Substitutions in a minibinder against UPF0102 protein E4H42_03400

The target is UPF0102 protein E4H42_03400, from Chromatiales.

Target sequence: MEYRRTGLVGQRAEQFAFGYLQKHGLRPIARNFHRRGGEIDLIMLDGECLTFIEVRYRASTAFGSASQTVDFHKQRKIIRTAALFVAQSRRYATHTMRFDIVAIEGSEELNVEWIKDAFRPNNSTL

Starting minibinder: EPFSGDTFSSKDVLSDEDASEILEYATNIWAFVDEVVEAKAKTPQTKQLSDNLTIEVSVDSEDGGDLEYKVKLTFKKSGKTLSFKVN

Backbone model:
């Protein structure tokens, strides 16, 4: 009961996050964008901001300490994959960029925490 | 299927700095690509975008009389490259 079902639970959480963000005015660009060594759950526009979104799911009854943050290794994978997306996407080369986390908790009732600008590429020479 | 270049193997992932430079210089990357494509250059064209990042744009193929271009990004500090086709 306390265990997440792989794949199906993740797809439901992602679909819920997608609907939530659309209701908040974000426009979809891509879902499940994959490159070797990484993936991004959702890529959406928040106005003129190109937003890369990691969806996290936690069953409210399974763990008291399920992380709402994205660990360093996952952040690196997301940033790397975003760089590849931007390198291939002339259309979005001039957009500002943001990395968000959407944390979804629960089983029957889903609660959403949308953490805008949750992490950034480090050591930029801007 | 793999994105071209060695940087996509499990052993050759981009550093945080290299990935951040792509994100920082995305506008400059595409400005240079557009310049080369509009000029219909047939020889490799290069530009240093930062102390660490160099871009080369060259012809990938000439099928049907149209020039298809490819991009190679070189990261001096890591010695790695990232390549992709212009579509």
């Amino acid at each position: 009961m306390e265990y997440r079902r792989t794949g199906l639970v993740g797809q439901r959480a992602e679909q819920f996050a997608f609907g939530y963000l659309q209701k908040h005015g974000l426009r979809p660009i891509a879902r499940n964008f994959h490159r070797r060594g990484g993936e991004i759950d959702l890529i959406m526009l928040d106005g003129e901001c190109l937003t890369f979104i990691e969806v996290r799911y936690r069953a409210s009854t399974a763990f008291g300490s399920a992380s709402q943050t994205v660990d360093f290794h996952k952040q690196r994978k997301i940033i790397r994959t975003a760089a590849l997306f931007v390198a291939q996407s002339r259309r979005y080369a001039t957009h500002t960029m943001r990395f968000d986390i959407v944390a979804i908790e629960g089983s029957e009732e889903l609660n959403v925490e949308w953490i805008k600008d949750a992490f950034r590429p480090n050591n930029s020479t801007l | 299927e793999p994105f071209s270049g060695d940087t996509f193997s499990s052993k050759d992932v981009l550093s945080d700095e290299d990935a951040s430079e792509i994100l920082e210089y995305a506008t400059n990357i595409w400005a240079f690509v557009d310049e080369v494509v509009e000029a219909k250059a047939k020889t490799p064209q290069t530009k240093q975008l930062s102390d660490n990042l160099t871009i080369e744009v060259s012809v990938d193929s000439e099928d049907g009389g149209d020039l298809e271009y490819k991009v190679k990004l070189t990261f001096k500090k890591s010695g790695k490259t990232l390549s992709f086709k212009v579509n």

All structures and binding effects here are computed estimates that experiments would have to confirm.

Problem: Binder Val13, in a loop, packs against target Arg80, while Glu24, in the first helix, grazes target Thr125. Is p.Val13Pro/p.Glu24Asp predicted to affect binding at all?

Solution: Yes, it weakens predicted binding, and no reliable pose emerges. Proline may restrict the loop, but this pair alone cannot show which substitution is responsible.

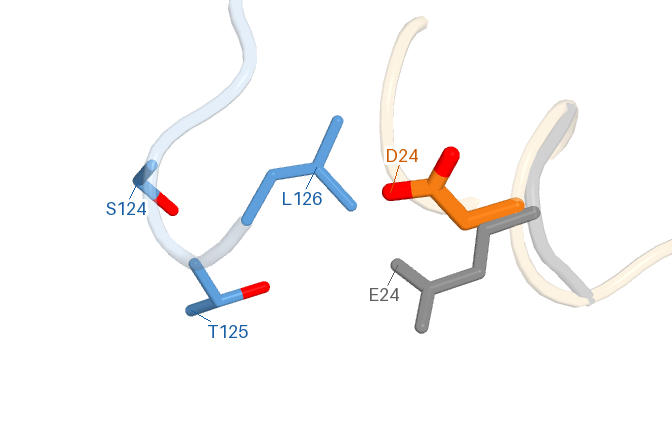
The p.Glu24Asp site by target Ser124, Thr125 and Leu126, with the old side chain gray, the new one orange and target residues blue. The close-ups each come from a single predicted structure, whose polar contacts are dashed; the discussion ignores those that don't recur across predictions.

Problem: In the binder's first helix, Ala19 brushes target Ile79, Arg80 and Ala83, and Leu23 rests on Ala83, Val86, Met97 and Pro121. Is predicted binding better after p.Ala19Lys/p.Leu23Asn, or not?

Solution: It is far worse, with no dependable pose. Polar asparagine on a hydrophobic patch and positive lysine near Arg80 are both plausible causes.

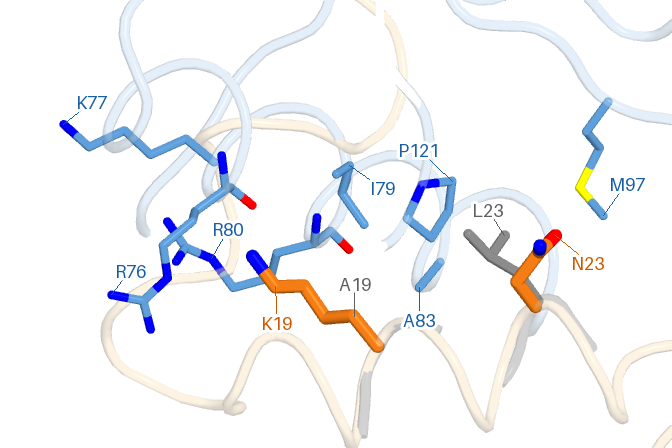
The p.Ala19Lys/p.Leu23Asn variant laid onto the earlier pose, near target Ile79, Arg80, Ala83 and Met97.

Problem: Is p.Leu23Met, which replaces the binder leucine on that same patch, predicted to strengthen or weaken binding?

Solution: Neither; predicted binding stays about the same, so the starting design remains the current lead. Methionine keeps target Ala83, Met97 and Pro121 and trades Val86 for Phe99, while binder Leu14 gains a backbone hydrogen bond to Arg80. One flexible hydrophobic side chain apparently stands in for another.

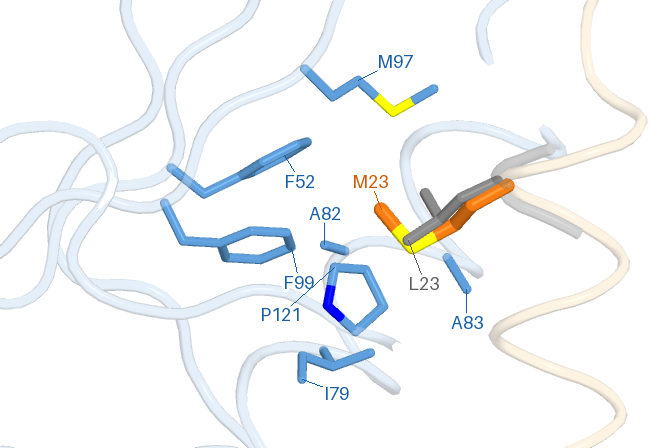
The p.Leu23Met site among target Ala83, Met97, Phe99 and Pro121.

Problem: What about p.Leu23Ser, putting a small polar residue where binder leucine meets target Val86 and Met97: good idea or bad idea?

Solution: Bad idea by this prediction; binding drops sharply and the pose is uncertain. Serine probably leaves the hydrophobic patch unfilled.

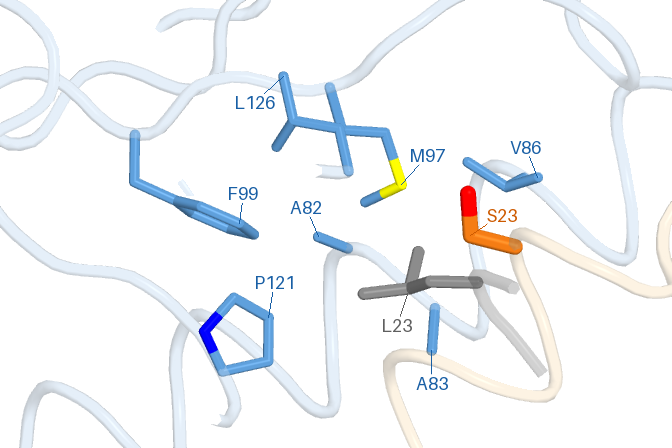
The p.Leu23Ser site near target Ala83, Val86, Met97 and Phe99.

Problem: Binder Leu14, in the loop before the first helix, lies against target Arg80. Does p.Leu14Asn do anything to predicted binding?

Solution: Yes, it weakens it, and the binder cannot be placed with confidence. Arginine has a hydrocarbon stem beneath its charged tip, which leucine likely covers better than asparagine does.

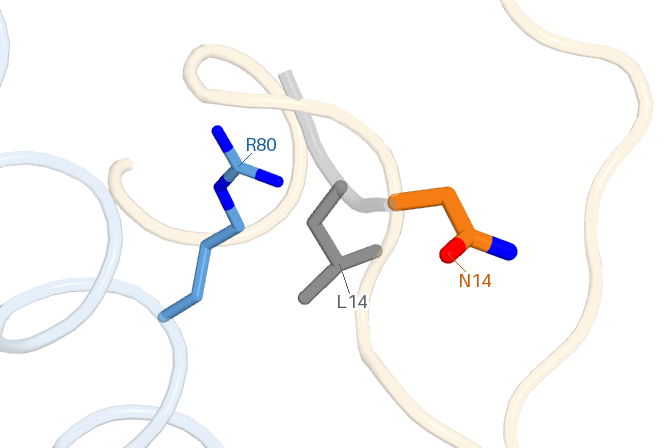
The p.Leu14Asn site beside target Arg80.

Problem: Binder Val13 leans on target Arg80, and Leu23 on the patch around Met97. Is predicted binding better after p.Val13Gly/p.Leu23Ile?

Solution: No, it is worse, and no firm pose is found. Glycine removes a packing side chain and loosens the loop, while isoleucine branches close to the backbone and may fit the patch poorly. Either could be the cause.

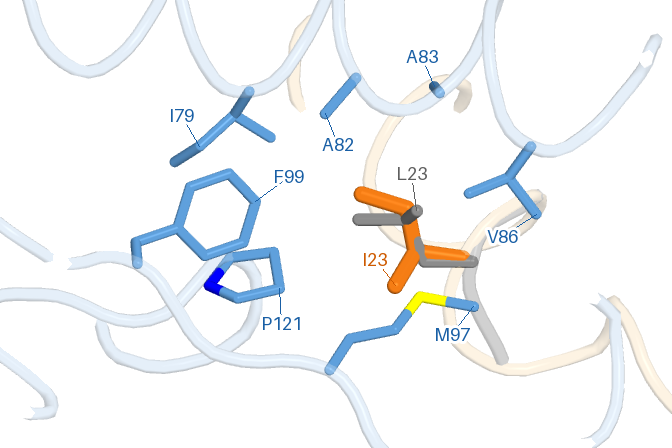
The p.Leu23Ile site among target Ile79, Ala83, Val86 and Met97.

Problem: Binder Phe3, in the opening loop, touches target Gln88, and Glu24 just reaches Thr125. Is p.Phe3Thr/p.Glu24Asp predicted to strengthen or weaken binding?

Solution: Neither; predicted binding barely moves, and the current lead stays. Thr3 makes no lasting contact, and Asp24 skims target Asn123 and Thr125. Binder Phe84 picks up Gln88 and the Leu14 backbone bonds to Arg80, perhaps compensating. Since Asp24 is tolerated here, proline becomes the likelier cause of the p.Val13Pro/p.Glu24Asp setback.

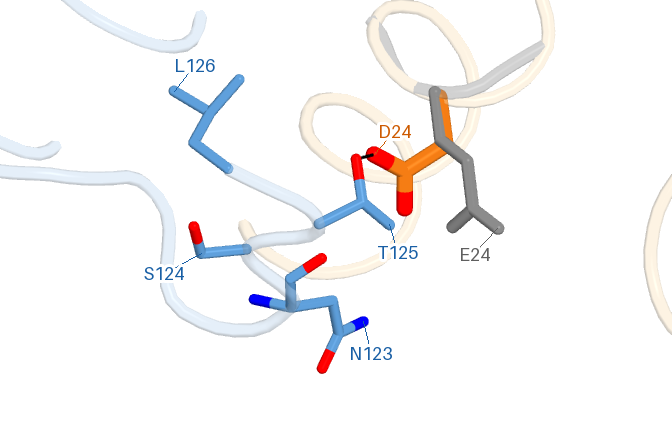
The p.Glu24Asp site alongside target Asn123 through Leu126.

Problem: Binder Leu23 covers the hydrophobic patch, and Ala26, a helical turn later, meets target Ala93. Is p.Leu23Lys/p.Ala26Pro a good or bad idea?

Solution: Bad idea; predicted binding falls steeply, leaving no trustworthy pose. Burying lysine's charge is costly and proline tends to break helices, so either or both may contribute.

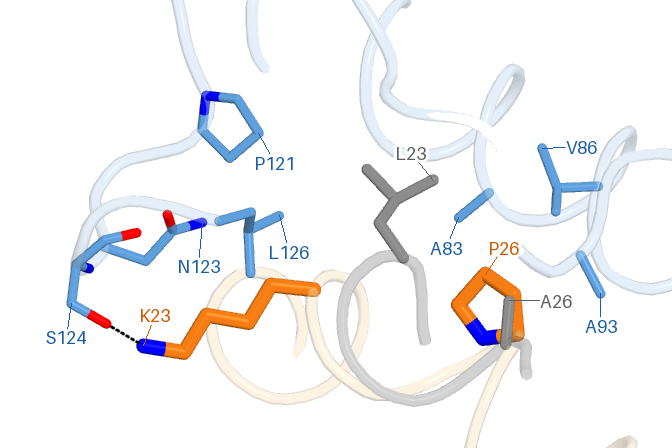
The p.Leu23Lys/p.Ala26Pro sites near target Ala83, Val86, Ala93 and Pro121.

Problem: Does p.Leu23Tyr, replacing the binder leucine that contacts target Ala83, Val86, Met97 and Pro121, do anything to predicted binding?

Solution: Yes, it strengthens it greatly, and this design becomes the current lead. Tyrosine keeps those contacts, adds Ile79 and Ala82, and hydrogen bonds to the target backbone at Ile79 and Ala83. Elsewhere, binder Phe8 reaches Arg35, Val13 reaches Arg36, and the Leu14 backbone bonds to Arg80. The ring probably fills the site more fully while carrying its hydroxyl to backbone partners, a combination no other residue tried here offers.

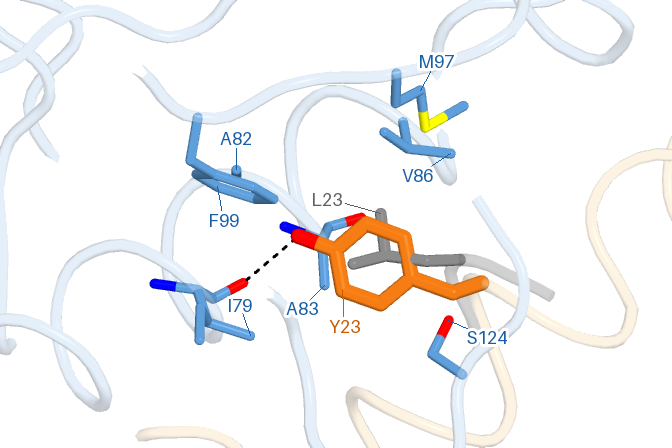
The p.Leu23Tyr site among target Ile79, Ala82, Ala83, Val86 and Met97.

Problem: In the current lead, binder loop residue Phe8 sits against target Arg35 and Leu84. Is predicted binding better after p.Phe8Trp, or not?

Solution: It is worse. Tryptophan holds no consistent contact with the target, suggesting that its larger ring does not fit where phenylalanine does.

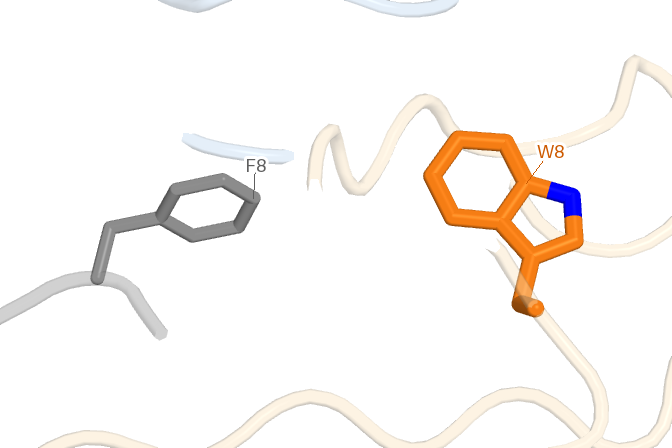
The p.Phe8Trp site with the old binder laid onto the new pose, and no target residue near enough to draw.

Problem: Binder Leu14 now packs against target Leu84 and bonds to Arg80 through its backbone, while helix residue Ile22 contacts Ala83, Val86 and Ala87. Is p.Leu14Lys/p.Ile22Phe predicted to strengthen or weaken binding?

Solution: It is predicted to weaken it severely, with no convincing pose. Lysine, like asparagine earlier, gives up a hydrophobic side chain, and it also brings positive charge near Arg80. Phenylalanine may crowd the target helix, but their effects cannot be separated.

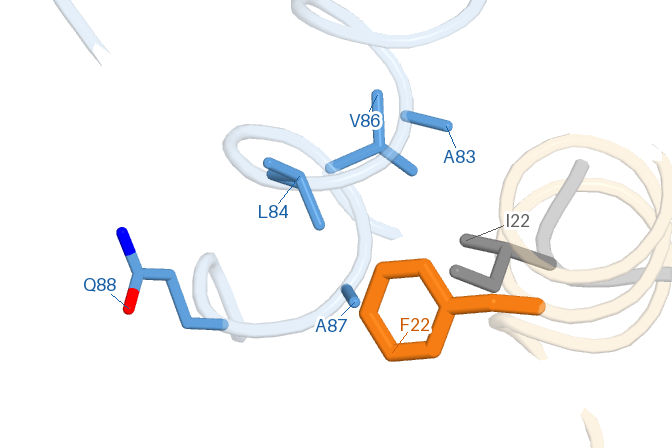
The p.Ile22Phe site laid onto the earlier pose, by target Ala83, Val86 and Ala87.

Problem: Binder Asp16, at the start of the first helix, forms salt bridges with target Arg76 and Arg80. Is p.Asp16Lys a good or bad idea?

Solution: Bad idea; predicted affinity plunges and the binder finds no settled pose. Reversing the charge likely turns attraction to these arginines into repulsion.

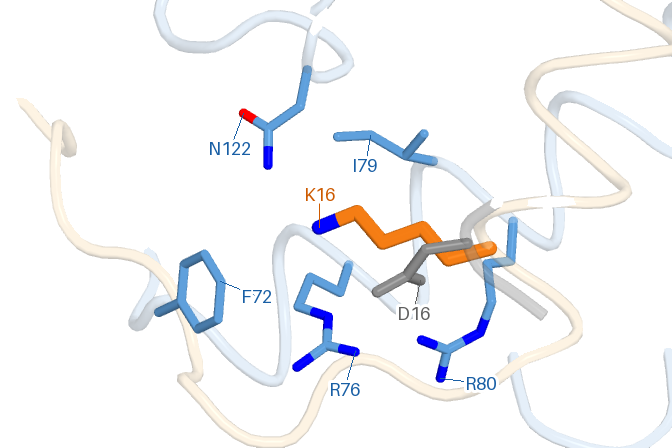
The p.Asp16Lys variant laid onto the earlier pose, near target Arg76 and Arg80.

Problem: Binder loop residue Ser15 lightly touches target Arg80, and Glu24 now has no regular target contact. Does p.Ser15Glu/p.Glu24Gly change predicted binding at all?

Solution: Yes, it strengthens it, and both substitutions join the current lead. Glu15 still only grazes Arg80 and Gly24 makes no stable contact, so contacts do not explain the gain. Longer-range attraction between glutamate and the arginines is possible, but neither substitution can be credited alone.

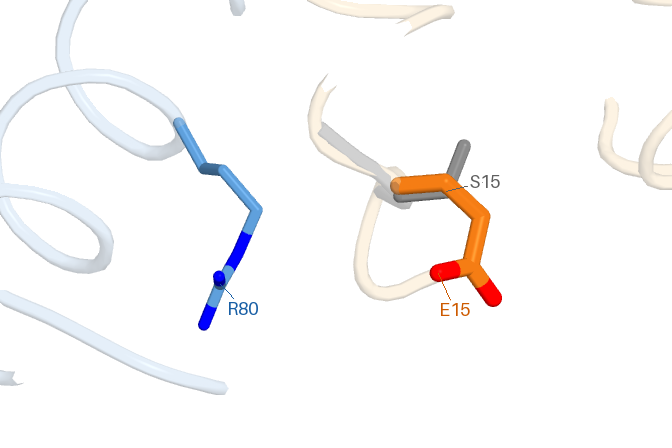
The p.Ser15Glu site next to target Arg80.

Problem: Binder Glu15 makes only glancing contact with target Arg80. Is predicted binding better after p.Glu15Leu?

Solution: No, it is worse. Leucine grazes Arg80 just as glutamate does. With Gly24 unchanged, this supports the inference that negative charge helps here even without a salt bridge.

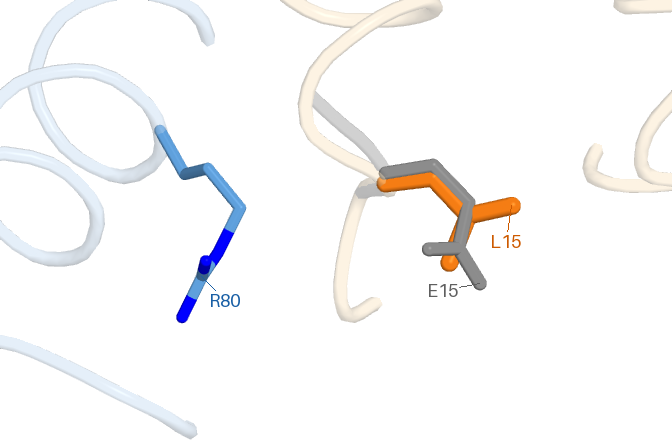
The p.Glu15Leu site next to target Arg80.

Problem: Binder Phe3 now nestles against target Phe33, Phe85 and Gln88, and Asp16 pairs with Arg76 and Arg80. Is p.Phe3Thr/p.Asp16Lys predicted to strengthen or weaken binding?

Solution: It is predicted to weaken it drastically, and the pose is unresolved. Lys16 alone caused a large drop earlier, so this says little about the loss of Phe3's ring.

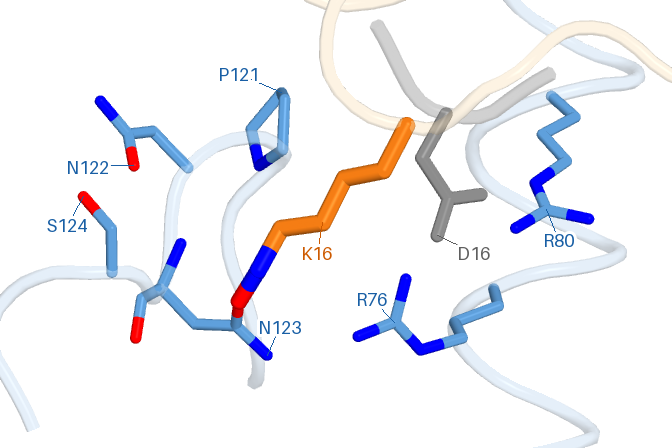
The p.Asp16Lys site near target Arg76, Arg80 and Asn122.

Problem: In the binder's first helix, Ser20 now has no persistent target contact, while Thr27 hydrogen bonds to the backbone of target Ala93. Is p.Ser20Asp/p.Thr27Ser a good or bad idea?

Solution: Good idea; predicted affinity rises, and the current lead takes both substitutions. Asp20 forms a salt bridge with target Arg76, packs against Pro121 and Asn122, and hydrogen bonds to the Asn122 backbone, while its own backbone bonds to Asn123. The binder's Asp16 backbone also gains a bond to Arg76. Meanwhile, Ser27 only brushes Ala93 and Thr94, Ala26 loses Ala93, and Leu14 loses its bond to Arg80. Asp20's new contacts plausibly outweigh these losses, though it is not tested alone.

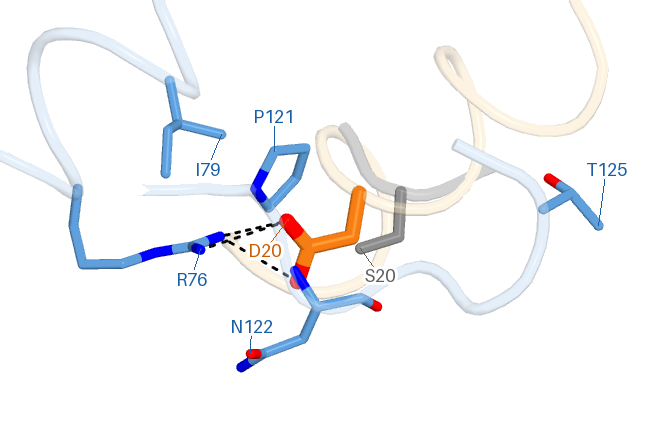
The p.Ser20Asp site by target Arg76, Pro121 and Asn122.

The best design overall carries p.Ser15Glu/p.Ser20Asp/p.Leu23Tyr/p.Glu24Gly/p.Thr27Ser. It is predicted to bind far better than the starting design, with a confidently modelled interface.

Final sequence: EPFSGDTFSSKDVLEDEDADEIYGYASNIWAFVDEVVEAKAKTPQTKQLSDNLTIEVSVDSEDGGDLEYKVKLTFKKSGKTLSFKVN

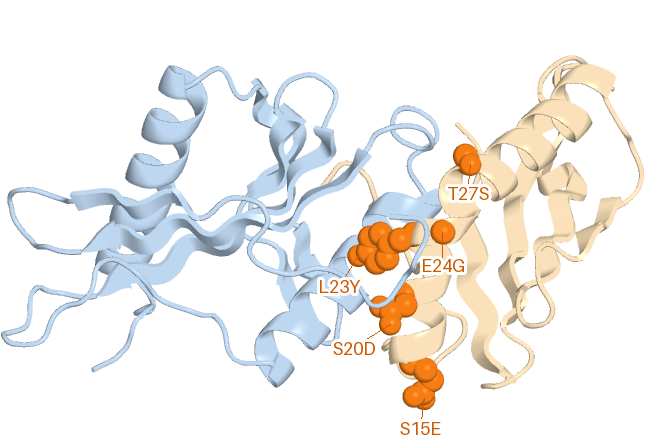
The whole final complex, with the target pale blue, the binder pale orange and side chains that differ from the start as orange spheres.

For this target, the predictions favor tyrosine at binder position 23, filling the hydrophobic site around target Ile79, Ala83, Val86, Met97 and Phe99 while bonding to the backbone. They also favor acidic residues facing target Arg76 and Arg80: Asp16 most clearly, Glu15, and probably Asp20.

Around these, the modelled interface uses hydrophobic binder residues: Phe8 and Leu14 on target Leu84, Val13 on Arg80, and Ile22 on Ala83, Val86 and Ala87. Binder Trp30 lies against target Gln88, Arg90 and Ala93, and Asp12 and Asp34 form salt bridges with Arg36 and Arg90, though these binder positions are never varied.

The predictions argue against positive charge near the target's arginines, small polar residues at binder positions 14 and 23, and tryptophan at 8. Proline at 13 or 26, glycine at 13, isoleucine or lysine at 23 and phenylalanine at 22 are also suspect, but appear only alongside other substitutions.